Researcher: The target is 17306_t:CDS:1, from Glomeromycetes: MGEVLRIDGLKAITITDQDGVILIQSVLDDVSPGMLEPAISTTFAAISEQASKLGLKKNKSIVSLHELYQIVQFNHSPLITTLIADANANTGVLLDLETELKDVIDTIAVALSERH

The starting minibinder is: HRRLDEAHRRAPERVREVARALRRRDDDDDDDDARLVLVFPSEDDDDPRAPHPYLMIVVGDEPEVVPLPPLPAGAFTPLEAVARALEALAERQ

Co-folded model of the target and the binder:
């Protein structure tokens, strides 16, 4: 996992559940503190639920392009993955992490399903 | 429909590359899946060519675009604005 996280321009990875409980957080460079808070994940969850309620489609991801940074989020149900990166980072490479993080995500999801 | 295509074509080349990357990832998942792109351009109010924020939804081959209001200070993903944009998209169907 550490070696996979050496993508140029990647600043942080946060994996949470749908309620924003942080399960894994790796901070590789300076980011605005608000980008590390649960709200960034729970907003993704709320947007995805709204899309479903409106009959639009199952939301799989959100890419947010800002002037100085980008935020890439994946619906790894029941988990949410959030990537924070420089605006100039290659978004296609960031999107490839959706599958490259699958083993970690699956492991966490199994552990959560056994919590009772 | 042509207005949505025109807005997409005016997006920075980077946004077009993101949209293409998202379509390539539509491999063996359901054809009911959607992916969203939120674009918040520069805060430089002196640039008359600066585009307004927008939401793009990518489902299959035809992306749809809906305008967003300016990003509130301190926000990264404006829930209420995106929710209203999704409502507008749903009403077009």
């Amino acid at each position: 996992m550490g070696e996979v996280l050496r993508i140029d321009g990647l600043k942080a990875i946060t994996i949470t559940d749908q309620d924003g409980v942080i399960l894994i957080q790796s901070v590789l460079d300076d980011v605005s503190p608000g980008m590390l808070e649960p709200a960034i994940s729970t907003t993704f969850a709320a947007i995805s639920e709204q899309a479903s309620k409106l009959g639009l489609k199952k939301n799989k991801s959100i890419v947010s392009l800002h002037e100085l940074y980008q935020i890439v989020q994946f619906n790894h149900s029941p988990l949410i993955t959030t990537l924070i990166a420089d605006a100039n980072a290659n978004t296609g490479v960031l999107l490839d992490l959706e599958t490259e993080l699958k083993d970690v995500i699956d492991t966490i999801a199994v552990a959560l399903s056994e919590r009772h | 429909h042509r207005r949505l295509d025109e807005a997409h074509r005016r997006a920075p080349e980077r946004v077009r590359e993101v949209a293409r990357a998202l379509r390539r990832r539509d491999d063996d998942d359901d054809d009911d899946d959607a992916r969203l792109v939120l674009v918040f351009p520069s805060e430089d109010d002196d640039d008359p060519r600066a585009p307004h924020p927008y939401l793009m939804i990518v489902v299959g081959d035809e992306p749809e675009v809906v305008p967003l209001p300016p990003l509130p200070a301190g926000a990264f993903t404006p829930l209420e604005a995106v929710a209203r944009a999704l409502e507008a998209l749903a009403e077009r169907q």

Modeller: All structures and outcomes here are computed predictions, not measurements.

Researcher: The first round mutates the binder: R to E at position 14, L to R at 71, T to D at 77 and E to D at 87. The originals touch target A87, H66 (faintly), T43 and L54, respectively. What's that likely to do to binding?

Modeller: Likely diminish it, so the starting design remains our template. The pose shifts, and although binder D87 hydrogen-bonds to target Q50, all four old contacts go, which probably outweighs that gain.

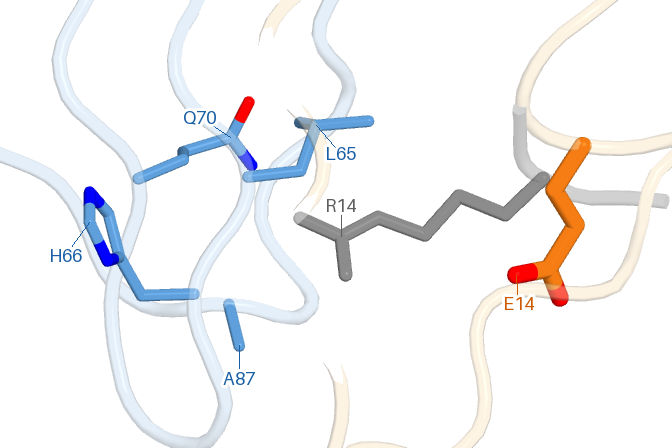
R to E at position 14, old side chain gray and new orange, with target L65, H66 and A87 in blue. Throughout, dashed lines are the polar contacts of just the one model drawn; some don't hold up in repeat predictions, and the text doesn't count them.

Researcher: Next come R to E at position 14, L to K at 22 and V to I at 37, where the template touches target A87, L95 and L65. Does predicted binding improve?

Modeller: No, it declines sharply. Binder E14 reaches target L65, but K22 loses its partner and I37 only grazes the surface. Losing hydrophobic contact may contribute.

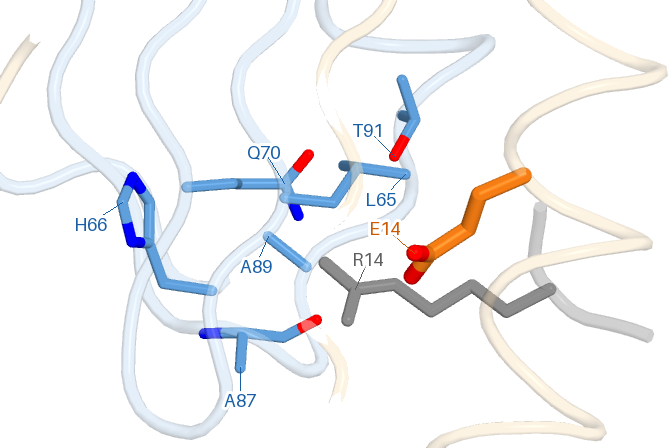
R to E at position 14, with target L65, A87 and T91.

Researcher: What do V to R at position 18, L to F at 79 and A to V at 90 do to affinity? The originals meet target V63 and T91, A46 and I47, and L54 and L56.

Modeller: Lower it greatly, by prediction. Binder R18 moves to target L65, while F79 and V90 each keep one old partner. Larger side chains may fit these surfaces poorly.

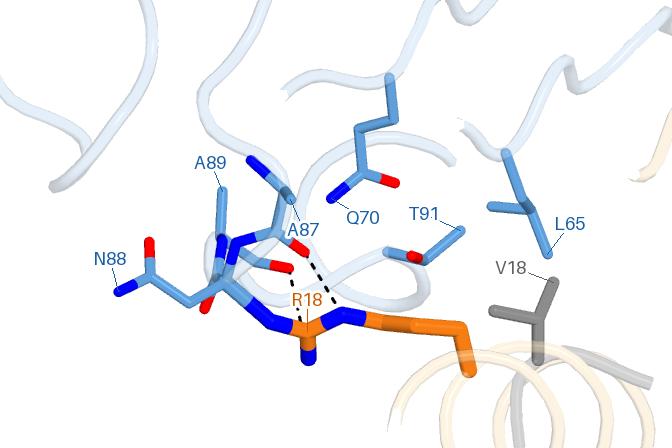
V to R at position 18, old binder overlaid on the new pose, with target L65 and T91.

Researcher: Take L to R at position 22, R to K at 25, V to T at 39 and A to T at 90. The first two originals share target L95, the arginine also pairing with D96 and E98; the others brush L65 and touch L54 and L56. What's the likely effect?

Modeller: Likely much weaker binding, with no reliable pose. Making three nonpolar positions polar could be responsible.

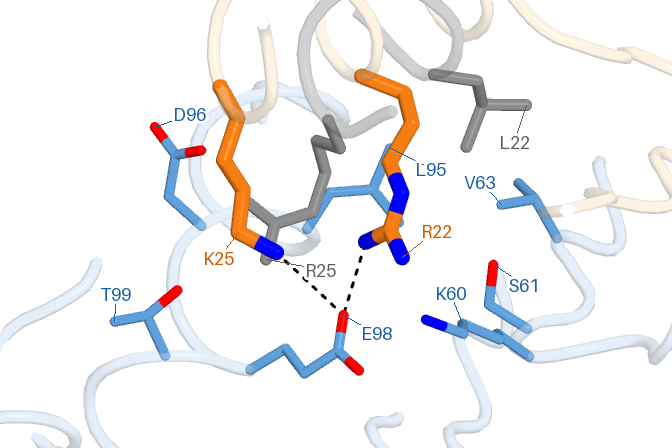
R to K at position 25 and L to R at 22, with target L95, D96 and E98.

Researcher: Now L to M at position 22, A to S at 34, R to K at 35 and E to Q at 87. The originals contact target L95; the K58 and K60 backbone; K60, S61 and E98; and L54. Is binding better?

Modeller: No, predicted binding falls steeply. Binder S34 adds hydrogen bonds, but M22 trades target L95 for V63, and binder K35 and Q87 hardly engage. Those losses probably dominate.

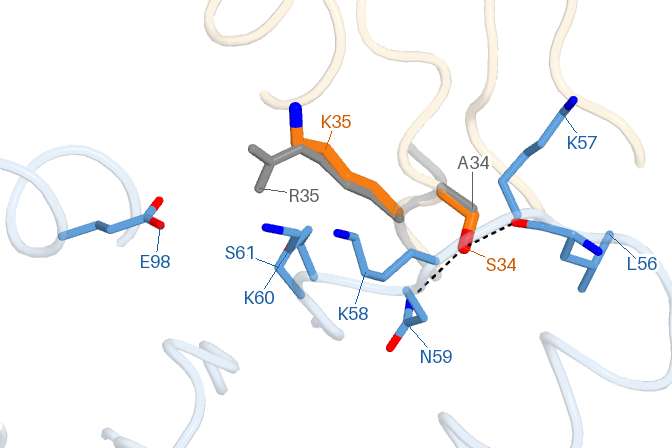
A to S at position 34 and R to K at 35, with target K58, K60 and E98.

Researcher: How does affinity respond to R to T at position 14, V to Y at 37 and L to E at 38? The originals rest on target A87, L65, and I62 and S64.

Modeller: It is predicted to drop greatly, and the binder's placement is uncertain. Bulk and charge may disrupt the binder strand that pairs with target V63 and L65.

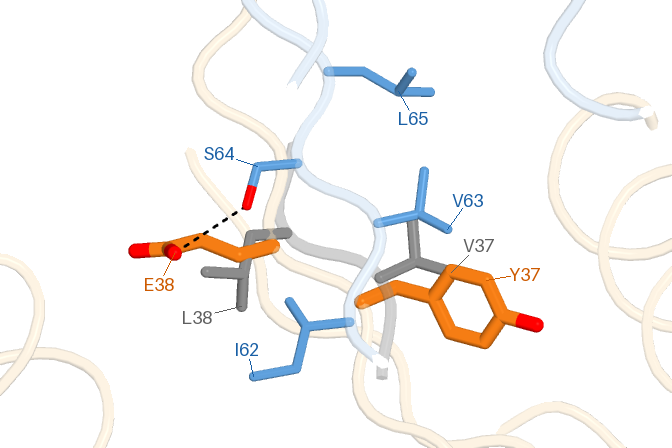
L to E at position 38 and V to Y at 37, with target I62 through L65.

Researcher: What are L to V at position 36, V to I at 39, E to D at 87 and L to K at 89 likely to do? Binder L36 sits against target N59 and I62, and binder E87 against target L54; the other two skim target L65 and L56.

Modeller: Likely diminish binding severely. No dependable pose emerges, so contacts can't explain it.

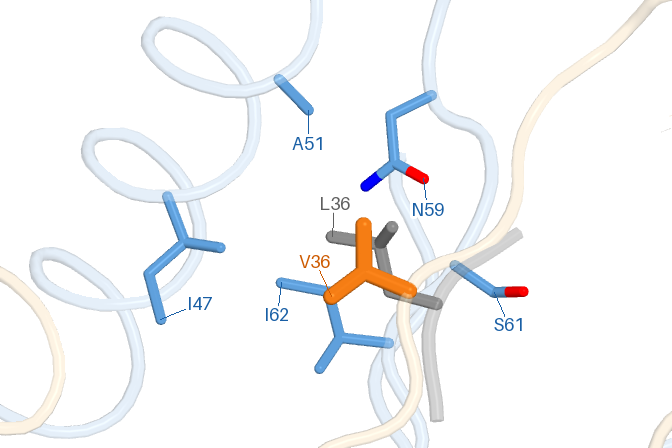
L to V at position 36, with target I47, N59 and I62.

Researcher: Do A to G at position 34, V to Q at 37 and E to D at 87 improve on the template? The alanine pairs with target K58 and K60 through its backbone; the others touch L65 and L54.

Modeller: No, expected binding is far weaker, with no clear pose. Flexible glycine and polar glutamine might loosen the strand.

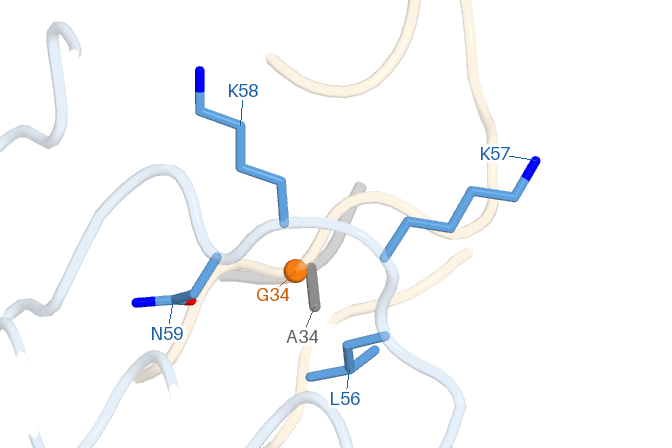
A to G at position 34, with target L56 through N59.

Researcher: Consider D to W at position 32, R to N at 35, L to M at 36 and F to T at 40. The first two originals form salt bridges with target K57 and E98; the others touch N59 and I62, and H66. What happens to affinity?

Modeller: Modelled affinity falls. Binder M36 adds target I47 and binder T40 hydrogen-bonds to target H66, but both salt bridges vanish, a plausible cost.

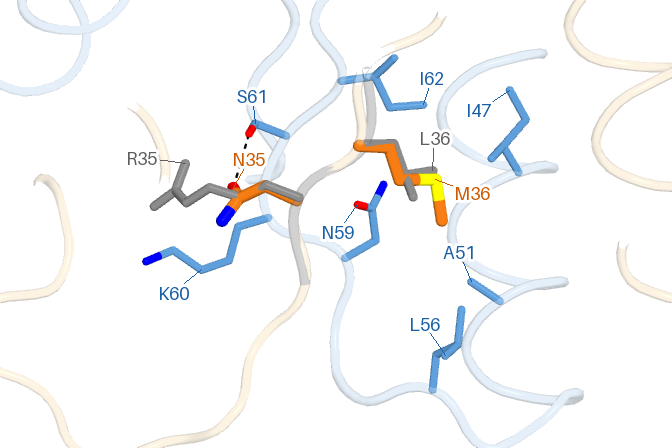
L to M at position 36 and R to N at 35, with target I47, S61 and I62.

Researcher: And D to K at position 32, L to V at 36 and F to W at 76? The originals meet target K57 and K58; N59 and I62; and S32, G34, M35 and Y69.

Modeller: Binding likely diminishes greatly, leaving the pose unresolved. Lysine may repel target K57, though either hydrophobic swap could also matter.

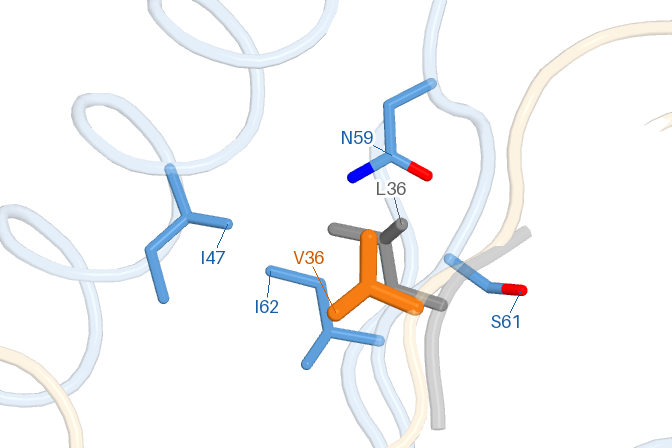
L to V at position 36, with target I47, S61 and I62.

Researcher: Is binding improved by R to K at position 25, L to A at 71 and F to L at 76? The originals hold target L95, D96 and E98, graze H66, and cover the patch around M35 and Y69.

Modeller: No, predicted binding declines sharply. Binder K25 keeps target L95 and E98, but binder L76 has no stable contact, suggesting that patch needs the phenylalanine ring.

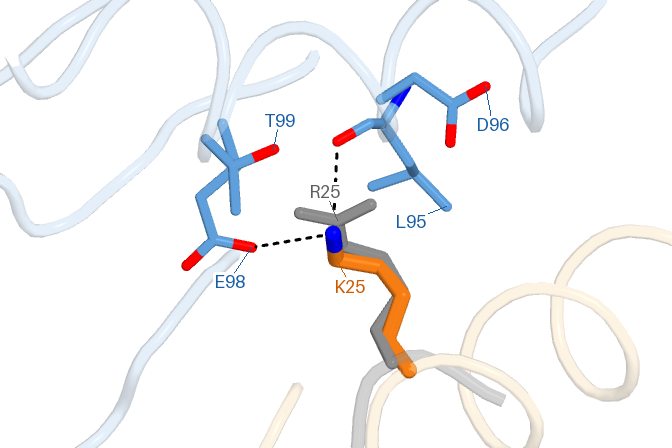
R to K at position 25, with target L95, D96 and E98.

Researcher: What do A to I at position 34, A to H at 75 and A to I at 83 do to affinity? The first alanine pairs with target K58 and K60, the second has no regular partner, and the third touches Q50.

Modeller: Raise it, by prediction, making this the template. Binder I34 keeps its backbone bonds and adds target L56; binder I83 stays on target Q50, and binder H75 remains free. Extra hydrophobic contact may help, though no mutation is isolated.

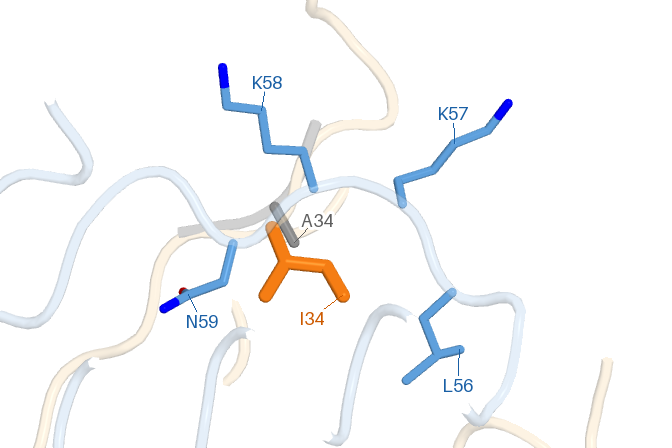
A to I at position 34, with target L56 through N59.

Researcher: Next are A to M at position 11, R to H at 35, D to R at 46 and V to R at 59. Only binder R35 has steady contacts, with target S61, E98 and the like-charged K60. What's the likely effect on binding?

Modeller: They likely enhance it, and all four join the template. Binder M11 reaches target L65 and H66, while binder H35 keeps target K60 and S61. The new arginines make little or no contact. Added packing and less repulsion could both contribute.

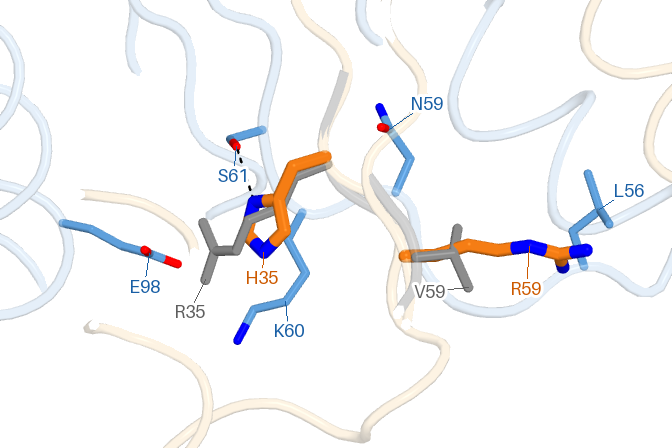
R to H at position 35 and V to R at 59, with target L56, K60 and S61.

Researcher: Do V to E at position 18, L to F at 38, L to R at 79 and L to Q at 89 improve binding? The originals cover target V63, L65 and T91; I62 and S64; T43, A46 and I47; and L56.

Modeller: No, computed binding is far weaker. Binder F38 keeps its partners, but the three polar replacements scarcely engage, probably because they suit these largely nonpolar surfaces poorly.

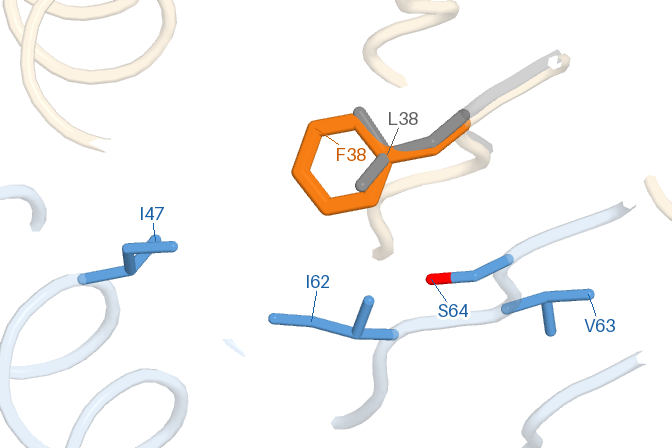
L to F at position 38, with target I47, I62 and S64.

Researcher: What about L to I at position 36, V to G at 39 and S to R at 42, where the template touches target I62, L65 (lightly) and E67?

Modeller: They lower predicted affinity, despite a salt bridge from binder R42 to target E67. Binder M11 and R14 lose contacts, perhaps because glycine removes support for their helix.

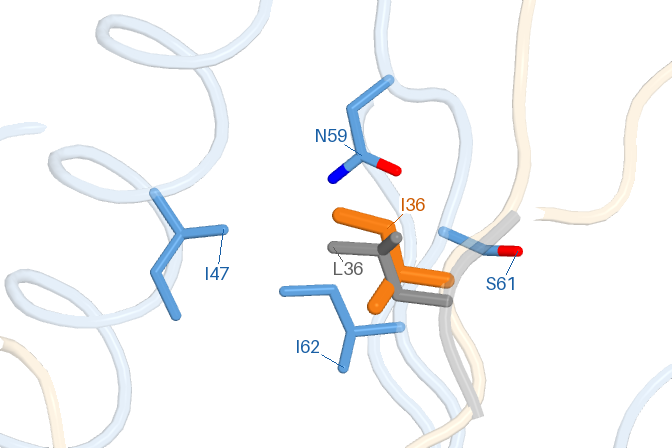
L to I at position 36, with target N59 and I62.

Researcher: Take A to R at position 7, R to H at 9, L to R at 86 and E to R at 87. The originals meet target N88 (faintly), the A89 backbone, A51 and L56, and L54. What's likely?

Modeller: Much weaker predicted binding. Binder H9 moves to target E67 and binder R86 to target Q50; the other two lack steady partners. Losing leucine's hydrophobic contacts is a plausible cause.

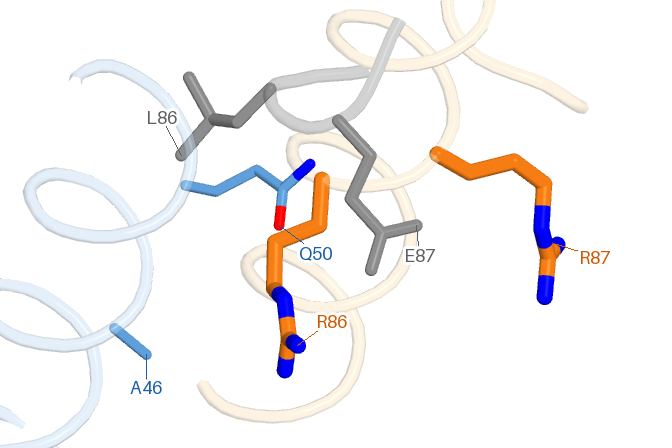
L to R at position 86 and E to R at 87, old binder overlaid on the new pose, with target A46 and Q50.

Researcher: Does binding improve with R to S at position 9, R to L at 14, V to M at 18 and Q to M at 93? The arginines hydrogen-bond to the target backbone at A89 and H66, the valine touches V63, L65 and T91, and the glutamine brushes L56.

Modeller: No, it is predicted to decline. Binder M93 settles on target L56, but binder M18 misses target V63, and losing both hydrogen bonds may add to the cost.

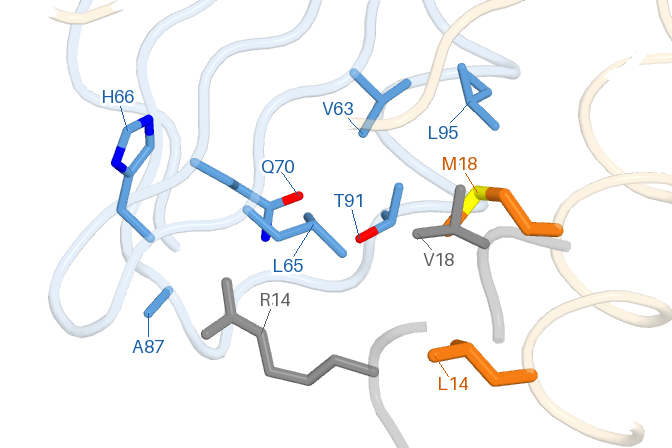
V to M at position 18 and R to L at 14, with target V63, H66 and T91.

Researcher: What do E to Y at position 6, R to K at 14, I to V at 34 and F to L at 40 do to affinity? The glutamate is unengaged; the others touch target H66 and A87, L56, and L65 and H66.

Modeller: Lower it greatly, by prediction. Binder Y6 finds target E67, binder K14 shifts to target L65, A89 and T91, and binder L40 keeps its partners. Valine loses target L56, though the contacts don't fully explain the drop.

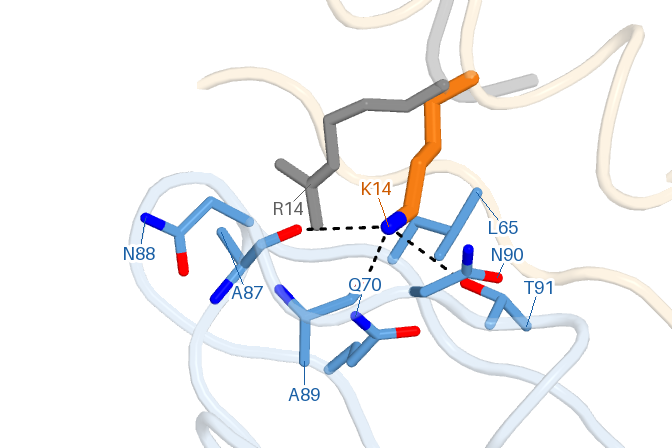
R to K at position 14, with target L65, A89 and T91.

Researcher: Which design is best overall?

Modeller: The template from round thirteen, carrying M11, I34, H35, R46, R59, H75 and I83, is predicted to bind far better than the start: HRRLDEAHRRMPERVREVARALRRRDDDDDDDDIHLVLVFPSEDDRDPRAPHPYLMIVRGDEPEVVPLPPLPAGHFTPLEAVIRALEALAERQ

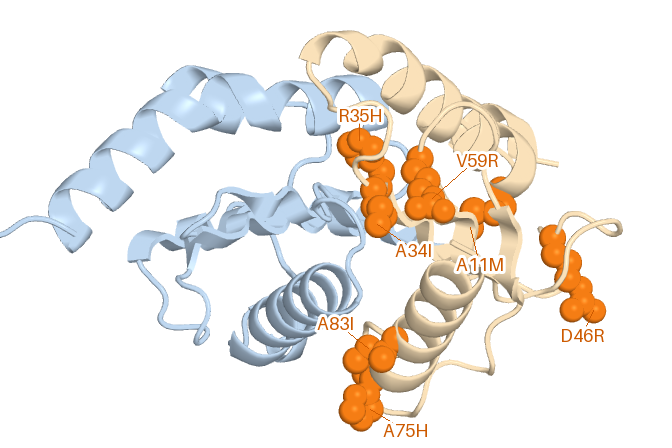
The final complex, target pale blue and binder pale orange, with side chains changed from the start as orange spheres.

Researcher: What does this target want from a binder?

Modeller: The predictions favor a binder strand, positions 34 to 38, paired backbone to backbone along target K58 to L65, with hydrophobic side chains at 34, 36, 37 and 38. Flanking it, they favor nonpolar binder M11, V18 and L22 against target L65, V63 and L95, binder F76 by target M35 and Y69, and binder L79, L86 and A90 along target T43 to L56. Binder R14 and R25 supply hydrogen bonds, and an acidic loop complements target K57 and K60.

Mutations always come in groups here, so individual preferences are inferences. Still, the predictions argue against putting charge on those hydrophobic contacts, glycine in the strand, or replacements at binder R14 and F76.